The starting design is a nanobody set against a carrier domain-containing protein from Streptomycetaceae. All structures and outcomes described here are computed predictions, not measurements.

Target sequence: MPVTAYPGLVAFIADKAEIPIEEVDPERTLEDLSLDSLTLIEIALYIQRAYGIEVPEGDLVLGQKLSEWAAYLDERSGR

Starting binder sequence: QVQLVESGGGLVQAGGSLRLSCTASGYTGPIDVLAWYRQAPGKERELVAAIDRYGRTLYADSVKGRFTISRDNTKNTVSLQMDSLKPEDTAVYYCNALIIDRRASVVRFFWGQGTQVTVSS

Co-folded model of the target and the binder:
């Protein structure tokens, strides 16, 4: 049974960015959503808390599609 | 590249206070977020407080009401005032800078080497 990170990630982003959940779709990127800098930190903390994955020191890729982020999380979390 | 230098750590008795300071060099504009993280032995590094270039703040629940983060954008200096210290606040405290590189579409994180804070009972 596939386990995907996408629904949780989308819900968290929509909530913290205070935008309608339908505006957060798989083909958009974090850059497209125009998130402020504190929200980016909250997303990183959510990822660590929910999936047990420390966001790598160095870079958070803003240009990666949300679907690709979710696939990365599913692969790295081992769920 | 951006370099972060922390200061102000040390040994203090429970109930006491310390003020941490960190200065970022190698960057000419306001840094998007300056933050303090901490790591106690055997534990994961955790966010303590963050402050953006507009003065908005974020605090860990465990330090709300006791710690105050502030920054000076002209010097890219961030400070953490730590009051009512408890033994569980004992950790290495790391300064962190977040810079949004819009040309490369990435967020870059830079870390200091850390400063030890020890709170004795």

Residues are numbered sequentially along each chain, not by an antibody scheme. The binder's Val33, Leu47, Asp52 and Leu98 cover a helical patch formed by target Leu38, Ile41 and Leu45. Alongside it, CDR3 makes backbone hydrogen bonds with the target loop running from Gly58 to Gly63. Each variant mutates the best binder so far, the incumbent, and is compared with it.

The first variant combines Asp32 to Asn, Ser105 to Phe and Phe109 to Ser. Originally, Asp32 grazes target Ser37, Ser105 hydrogen-bonds to target Glu31, Leu62 and Gly63, and Phe109 lies against target Gly58. The combination is worth a look because it impairs predicted binding. No reliable pose emerges, and no single mutation can be blamed.

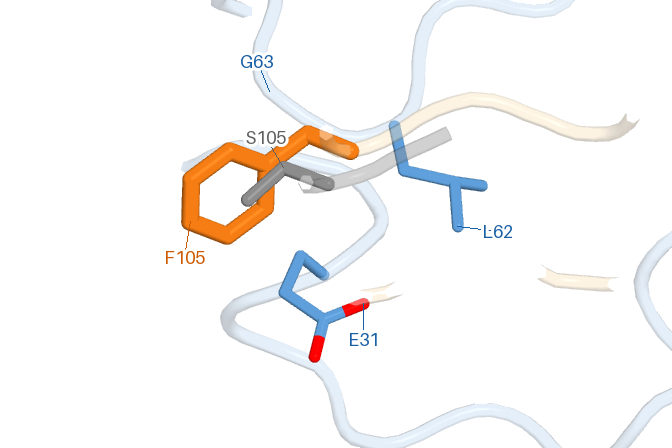
Ser105 to Phe, with the old side chain gray, the new one orange, and target Glu31, Leu62 and Gly63 blue. Throughout, dashed lines are the polar contacts of just the one model drawn; the discussion ignores those that don't recur across predictions.

Leu58 to Tyr changes a CDR2 residue that rests on target Glu42. If we introduce it, we see looser predicted binding. The pose is uncertain, though the larger ring may fit poorly here.

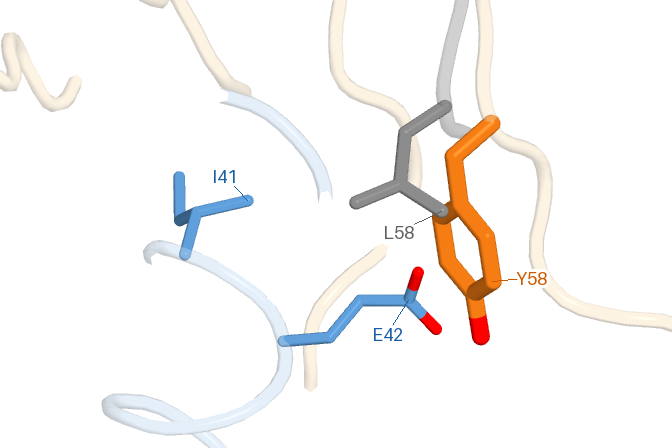
Leu58 to Tyr, beside target Ile41 and Glu42.

Ala104 to Leu enlarges a CDR3 residue with no lasting target contact. Incorporating it does not appreciably alter predicted affinity. Leucine finds no partner either, which probably explains the result.

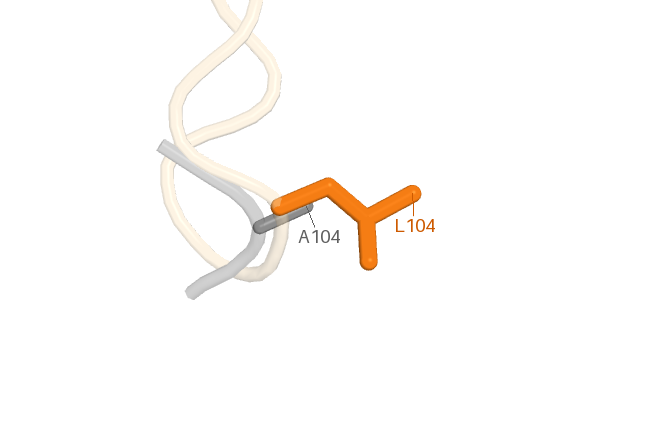
Ala104 to Leu, with no target residue close enough to draw.

Leu98 to Phe alters a CDR3 contact with target Ile41. With this mutation, the modelled complex stays about as stable as before. The ring also reaches target Ser37 and Leu40, but binder Ser105 loses its backbone bond to target Gly63, perhaps offsetting the gain.

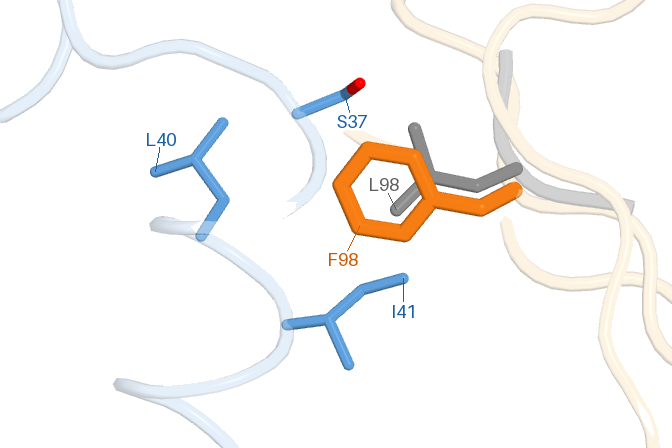
Leu98 to Phe, with target Ser37, Leu40 and Ile41.

Val33 to Ile adds a carbon to a CDR1 side chain nestled against target Ser37, Leu38 and Ile41. Given this mutation, predicted binding drops. There is no dependable pose to inspect, but a penalty for so small an addition suggests that space is tight.

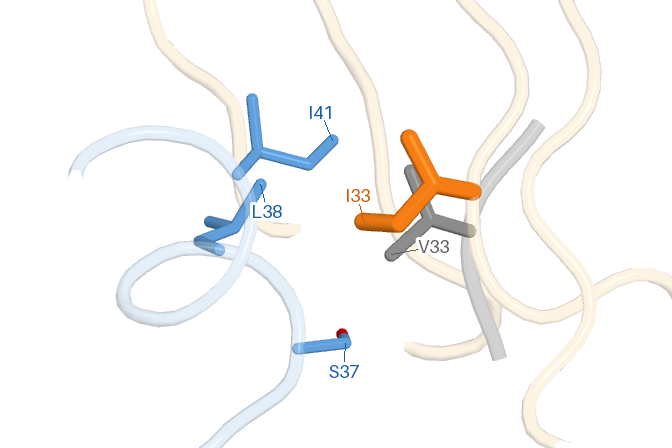
Val33 to Ile, with target Ser37, Leu38 and Ile41.

The next variant joins Thr57 to Gln, Leu98 to His and Ser105 to Asp. Thr57 brushes target Leu38, Leu98 meets target Ile41, and Ser105 bonds to target Glu31. Set against the incumbent, its predicted affinity comes out behind. Its placement is unresolved, but an acid near target Glu31 or a polar ring against target Ile41 could each be costly.

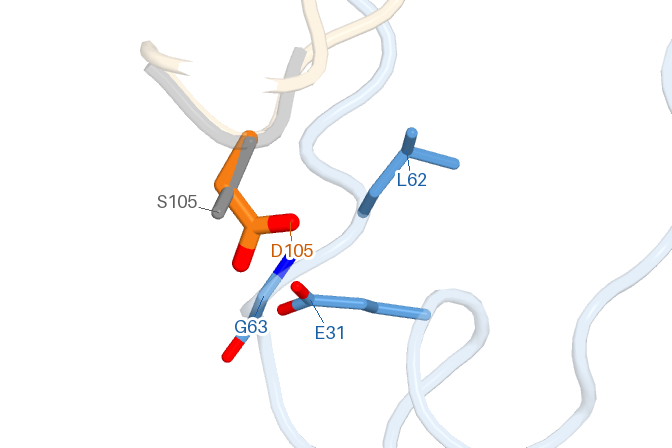
Ser105 to Asp, with target Glu31, Leu62 and Gly63.

Ser105 to Gly removes the hydroxyl that bonds to target Glu31. This mutation deserves attention because it hardly moves predicted binding. Glycine keeps only the backbone bond to target Leu62, while binder Tyr37 gains contact with target Leu45, and binder Phe109 with target Ala44 and Leu60. The hydroxyl thus seems dispensable, possibly because packing elsewhere compensates.

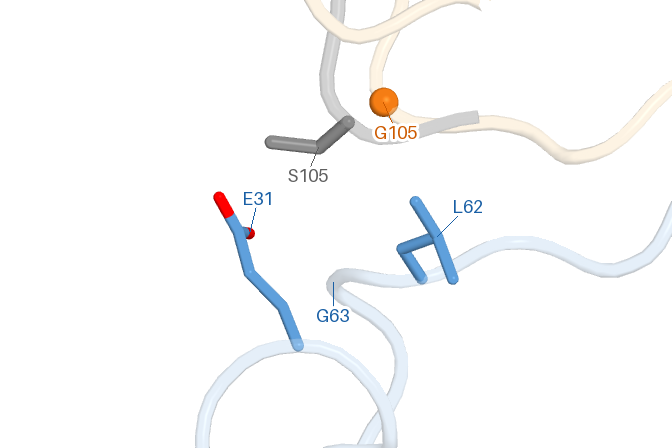
Ser105 to Gly, with target Glu31, Leu62 and Gly63.

Val33 to Lys puts a long, charged side chain where valine meets target Ser37, Leu38 and Ile41. If we make this change, we see far looser predicted binding. No credible pose results. Lysine probably adds the cost of burying a charge to the crowding suspected with isoleucine.

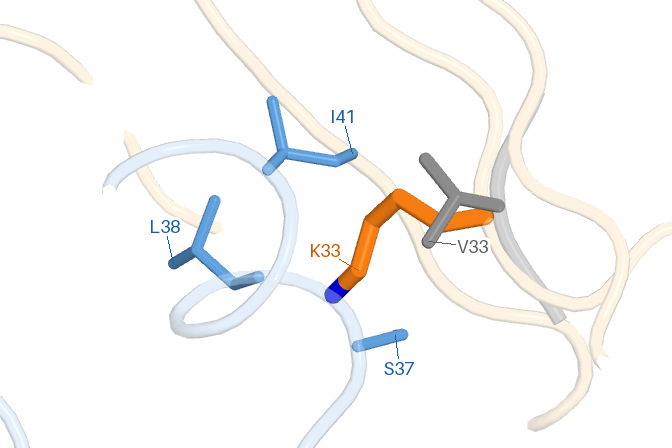
Val33 to Lys, with target Ser37, Leu38 and Ile41.

Arg56 to Ser, Thr57 to Pro and Val106 to Ile come together. Arg56 forms a salt bridge with target Asp36, Thr57 skims target Leu38, and Val106 leans on target Val61. Incorporating all three reduces predicted affinity. The pose is uncertain. Serine cannot keep the salt bridge and proline may distort CDR2, but the effects cannot be separated.

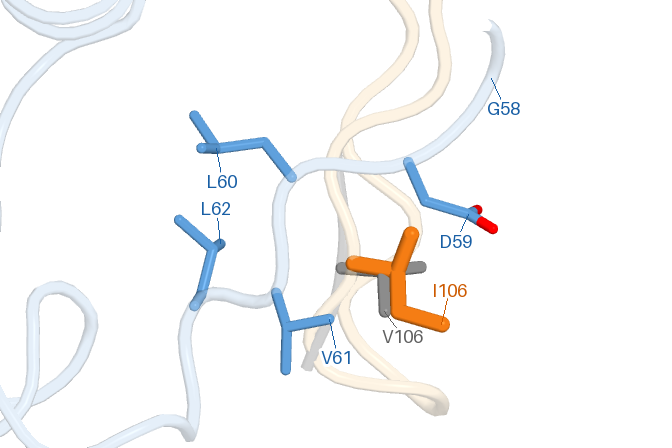
Val106 to Ile, beside target residues Gly58 through Leu62.

Another variant combines Val33 to Ala, Asp52 to Ser and Leu98 to Phe. All three face the helical patch, where Val33 touches target Ser37, Leu38 and Ile41, Asp52 touches target Leu38, and Leu98 touches target Ile41. Owing to these mutations, the modelled complex strengthens, and the variant replaces the starting design as incumbent.

Ala33 now only grazes the patch, Ser52 retains target Leu38, and Phe98 spans target Ser37, Leu40 and Ile41. Binder Asp32 also gains a backbone hydrogen bond to target Ser37. Since Phe98 alone makes little difference, the smaller side chains may let the helix settle against the binder, although neither is tested by itself.

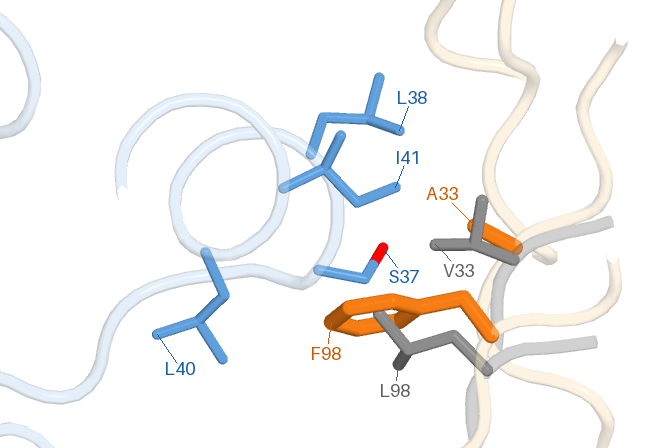
Val33 to Ala and Leu98 to Phe, with target Ser37, Leu38, Leu40 and Ile41.

Gly55 to Leu adds a side chain at a CDR2 position without a stable target contact. Predicted binding, given this mutation, stays level. Leucine also fails to engage the target, so its hydrophobic surface apparently goes unused.

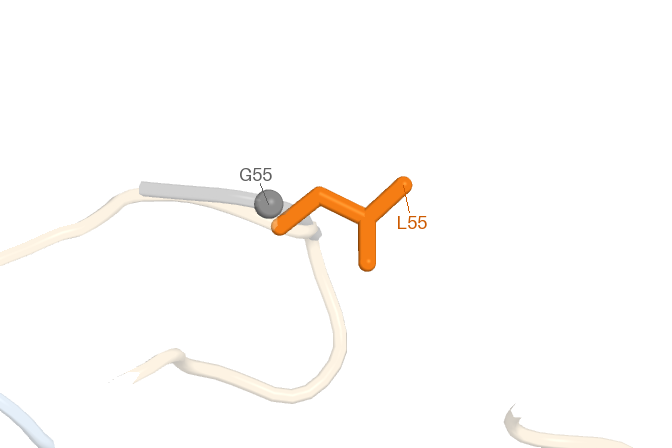
Gly55 to Leu, with no target residue near enough to show.

Asp32 to Glu, Ser105 to Glu and Phe110 to Leu are tried together. Asp32 bonds to target Ser37, Ser105 bonds to target Glu31 and Leu62, and Phe110 just reaches target Glu57. Against the incumbent, the variant's predicted affinity comes out behind. Glu32 loses the hydrogen bond, Glu105 sits close to the like charge of target Glu31, and Leu110 makes no lasting contact. Binder Ile100 also leaves target Ser37. Repulsion and lost contacts plausibly outweigh new packing by binder Tyr37 and Phe109.

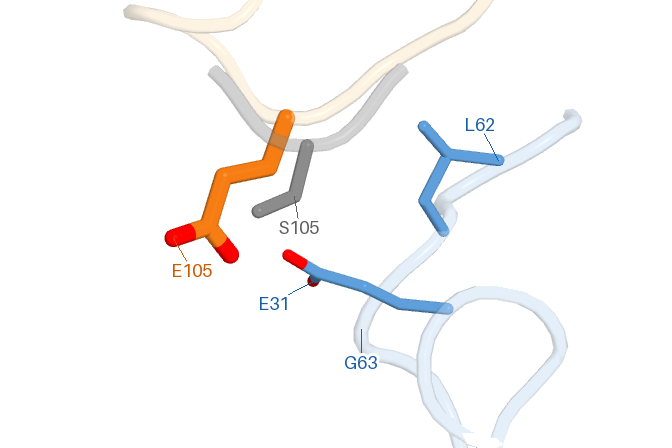
Ser105 to Glu, with target Glu31, Leu62 and Gly63.

Asp32 to Thr changes only the CDR1 residue whose backbone bonds to target Ser37. It merits a look because it impairs predicted binding. Without a trustworthy pose the cause is unclear, but aspartate may support the loop shape that presents this bond.

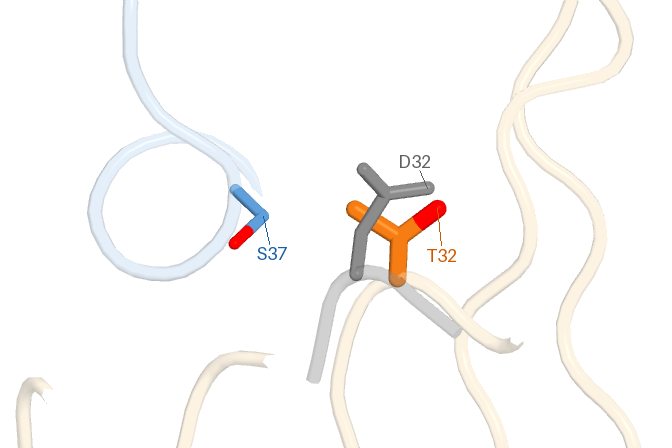
Asp32 to Thr, beside target Ser37.

Next come Ala33 to Leu, Ile100 to Trp and Ser105 to Lys. Ala33 lightly touches the helical patch, Ile100 sits against target Ser37 and Leu40, and Ser105 bonds to target Glu31 and Leu62. If we introduce all three, we see much looser predicted binding. No convincing pose remains. Every side chain grows, so crowding is a reasonable guess, and any attraction between lysine and target Glu31 is insufficient to rescue the variant.

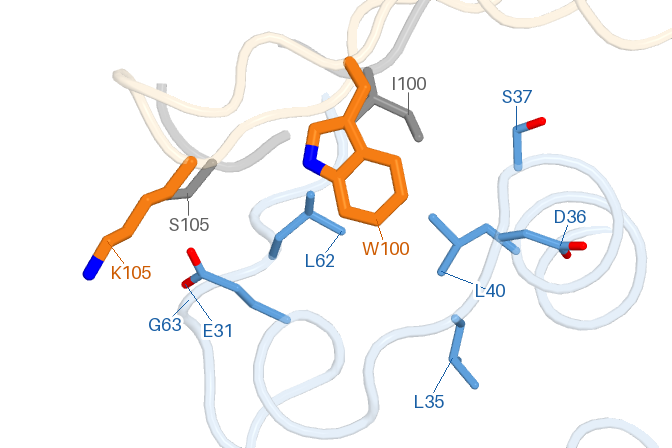
Ser105 to Lys and Ile100 to Trp, with target residues including Glu31, Ser37, Leu40 and Leu62.

Val107 to Ala trims a CDR3 residue that presses against target Leu60 and Leu62 and makes backbone bonds to target Gly58 and Leu60. Incorporating it greatly boosts predicted affinity, and this variant becomes the incumbent.

Alanine keeps the bond to target Leu60 and the packing against target Leu62, giving up valine's other contacts. Elsewhere, binder Arg45 gains a salt bridge with target Glu57, binder Arg108 settles against target Asp59, and binder Phe109 meets target Ala44, while binder Val106 leaves target Val61. The smaller side chain probably lets CDR3 and the framework seat more favorably, so a local loss of contact can benefit the whole interface.

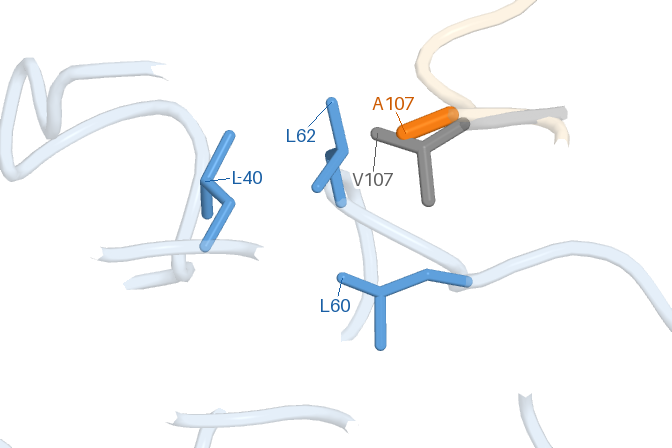
Val107 to Ala, with target Leu40, Leu60 and Leu62.

Thr28 to Asp adds a charge at a CDR1 position that makes no consistent target contact. With it, the modelled complex holds about as before. Aspartate likewise stays clear of the target, presumably too far away to matter.

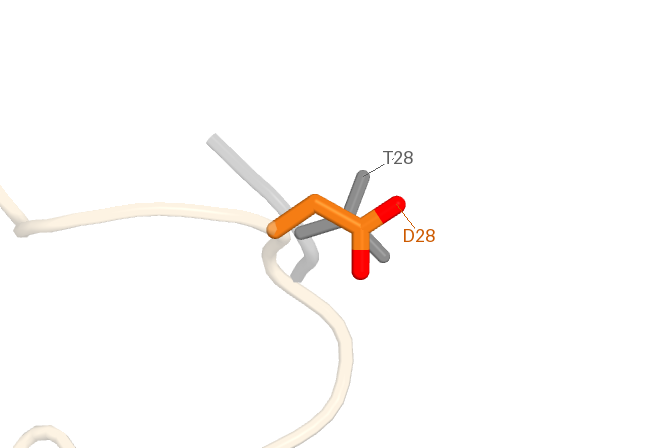
Thr28 to Asp, with no target residue within drawing range.

Ser52 to Thr adds a methyl group to a CDR2 residue lying against target Leu38. Given this mutation, predicted binding drops. Threonine still touches target Leu38, as binder Leu58 now does, and binder Phe109 reaches target Val55. However, binder Asp32 loses its bond to target Ser37, binder Ile100 loses its packing there, and binder Arg45 loses its salt bridge. The branched side chain may nudge the binder out of its preferred position.

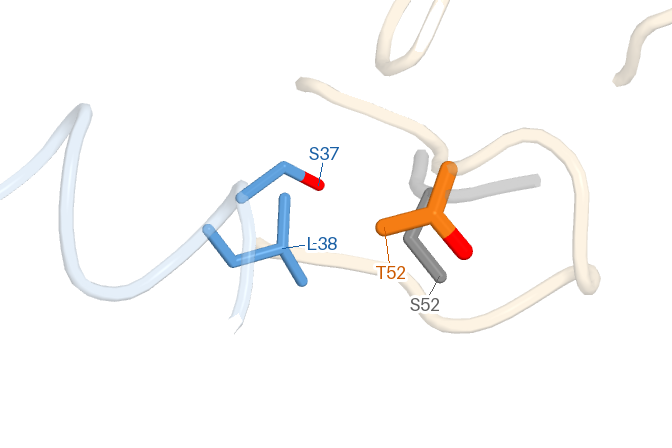
Ser52 to Thr, with target Ser37 and Leu38.

The best design overall carries Val33 to Ala, Asp52 to Ser, Leu98 to Phe and Val107 to Ala. It is predicted to bind far better than the starting design, with moderate confidence in the modelled interface.

Final binder sequence: QVQLVESGGGLVQAGGSLRLSCTASGYTGPIDALAWYRQAPGKERELVAAISRYGRTLYADSVKGRFTISRDNTKNTVSLQMDSLKPEDTAVYYCNAFIIDRRASVARFFWGQGTQVTVSS

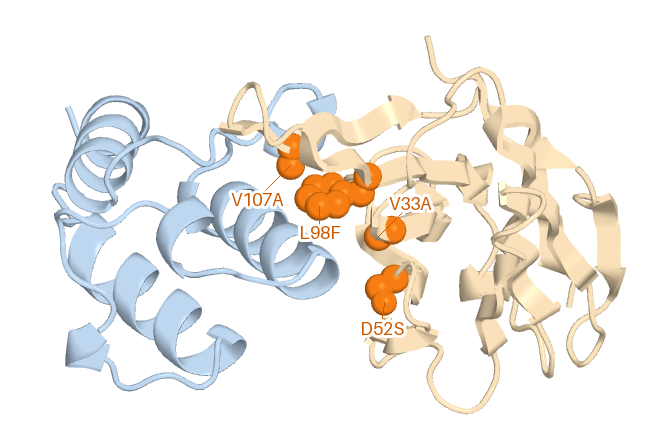
The final complex, with the target pale blue, the binder pale orange and the mutated side chains as orange spheres.

Against the target's helical surface, the predictions favor hydrophobic packing from binder Leu47, Leu58, Phe98 and Ile100, combined with small side chains at binder positions 33 and 52 and aspartate at 32. Along the target loop, they favor backbone pairing through binder positions 105 and 107, with serine or glycine at 105 and alanine at 107, the clearest single gain. Binder Phe109 and Trp111 add aromatic contacts with target Pro56, while binder Arg45, Arg56 and Arg108 pair with target Glu57, Asp36 and Asp59, respectively.

The predictions disfavor bulk or a lysine's charge at binder position 33, threonine at 32 or 52, and tyrosine at 58. An acidic residue facing target Glu31 also looks unfavorable, although that evidence comes only from combined mutations. Changes at binder positions 28, 55 and 104, which lie off the contact surface, offer no predicted advantage.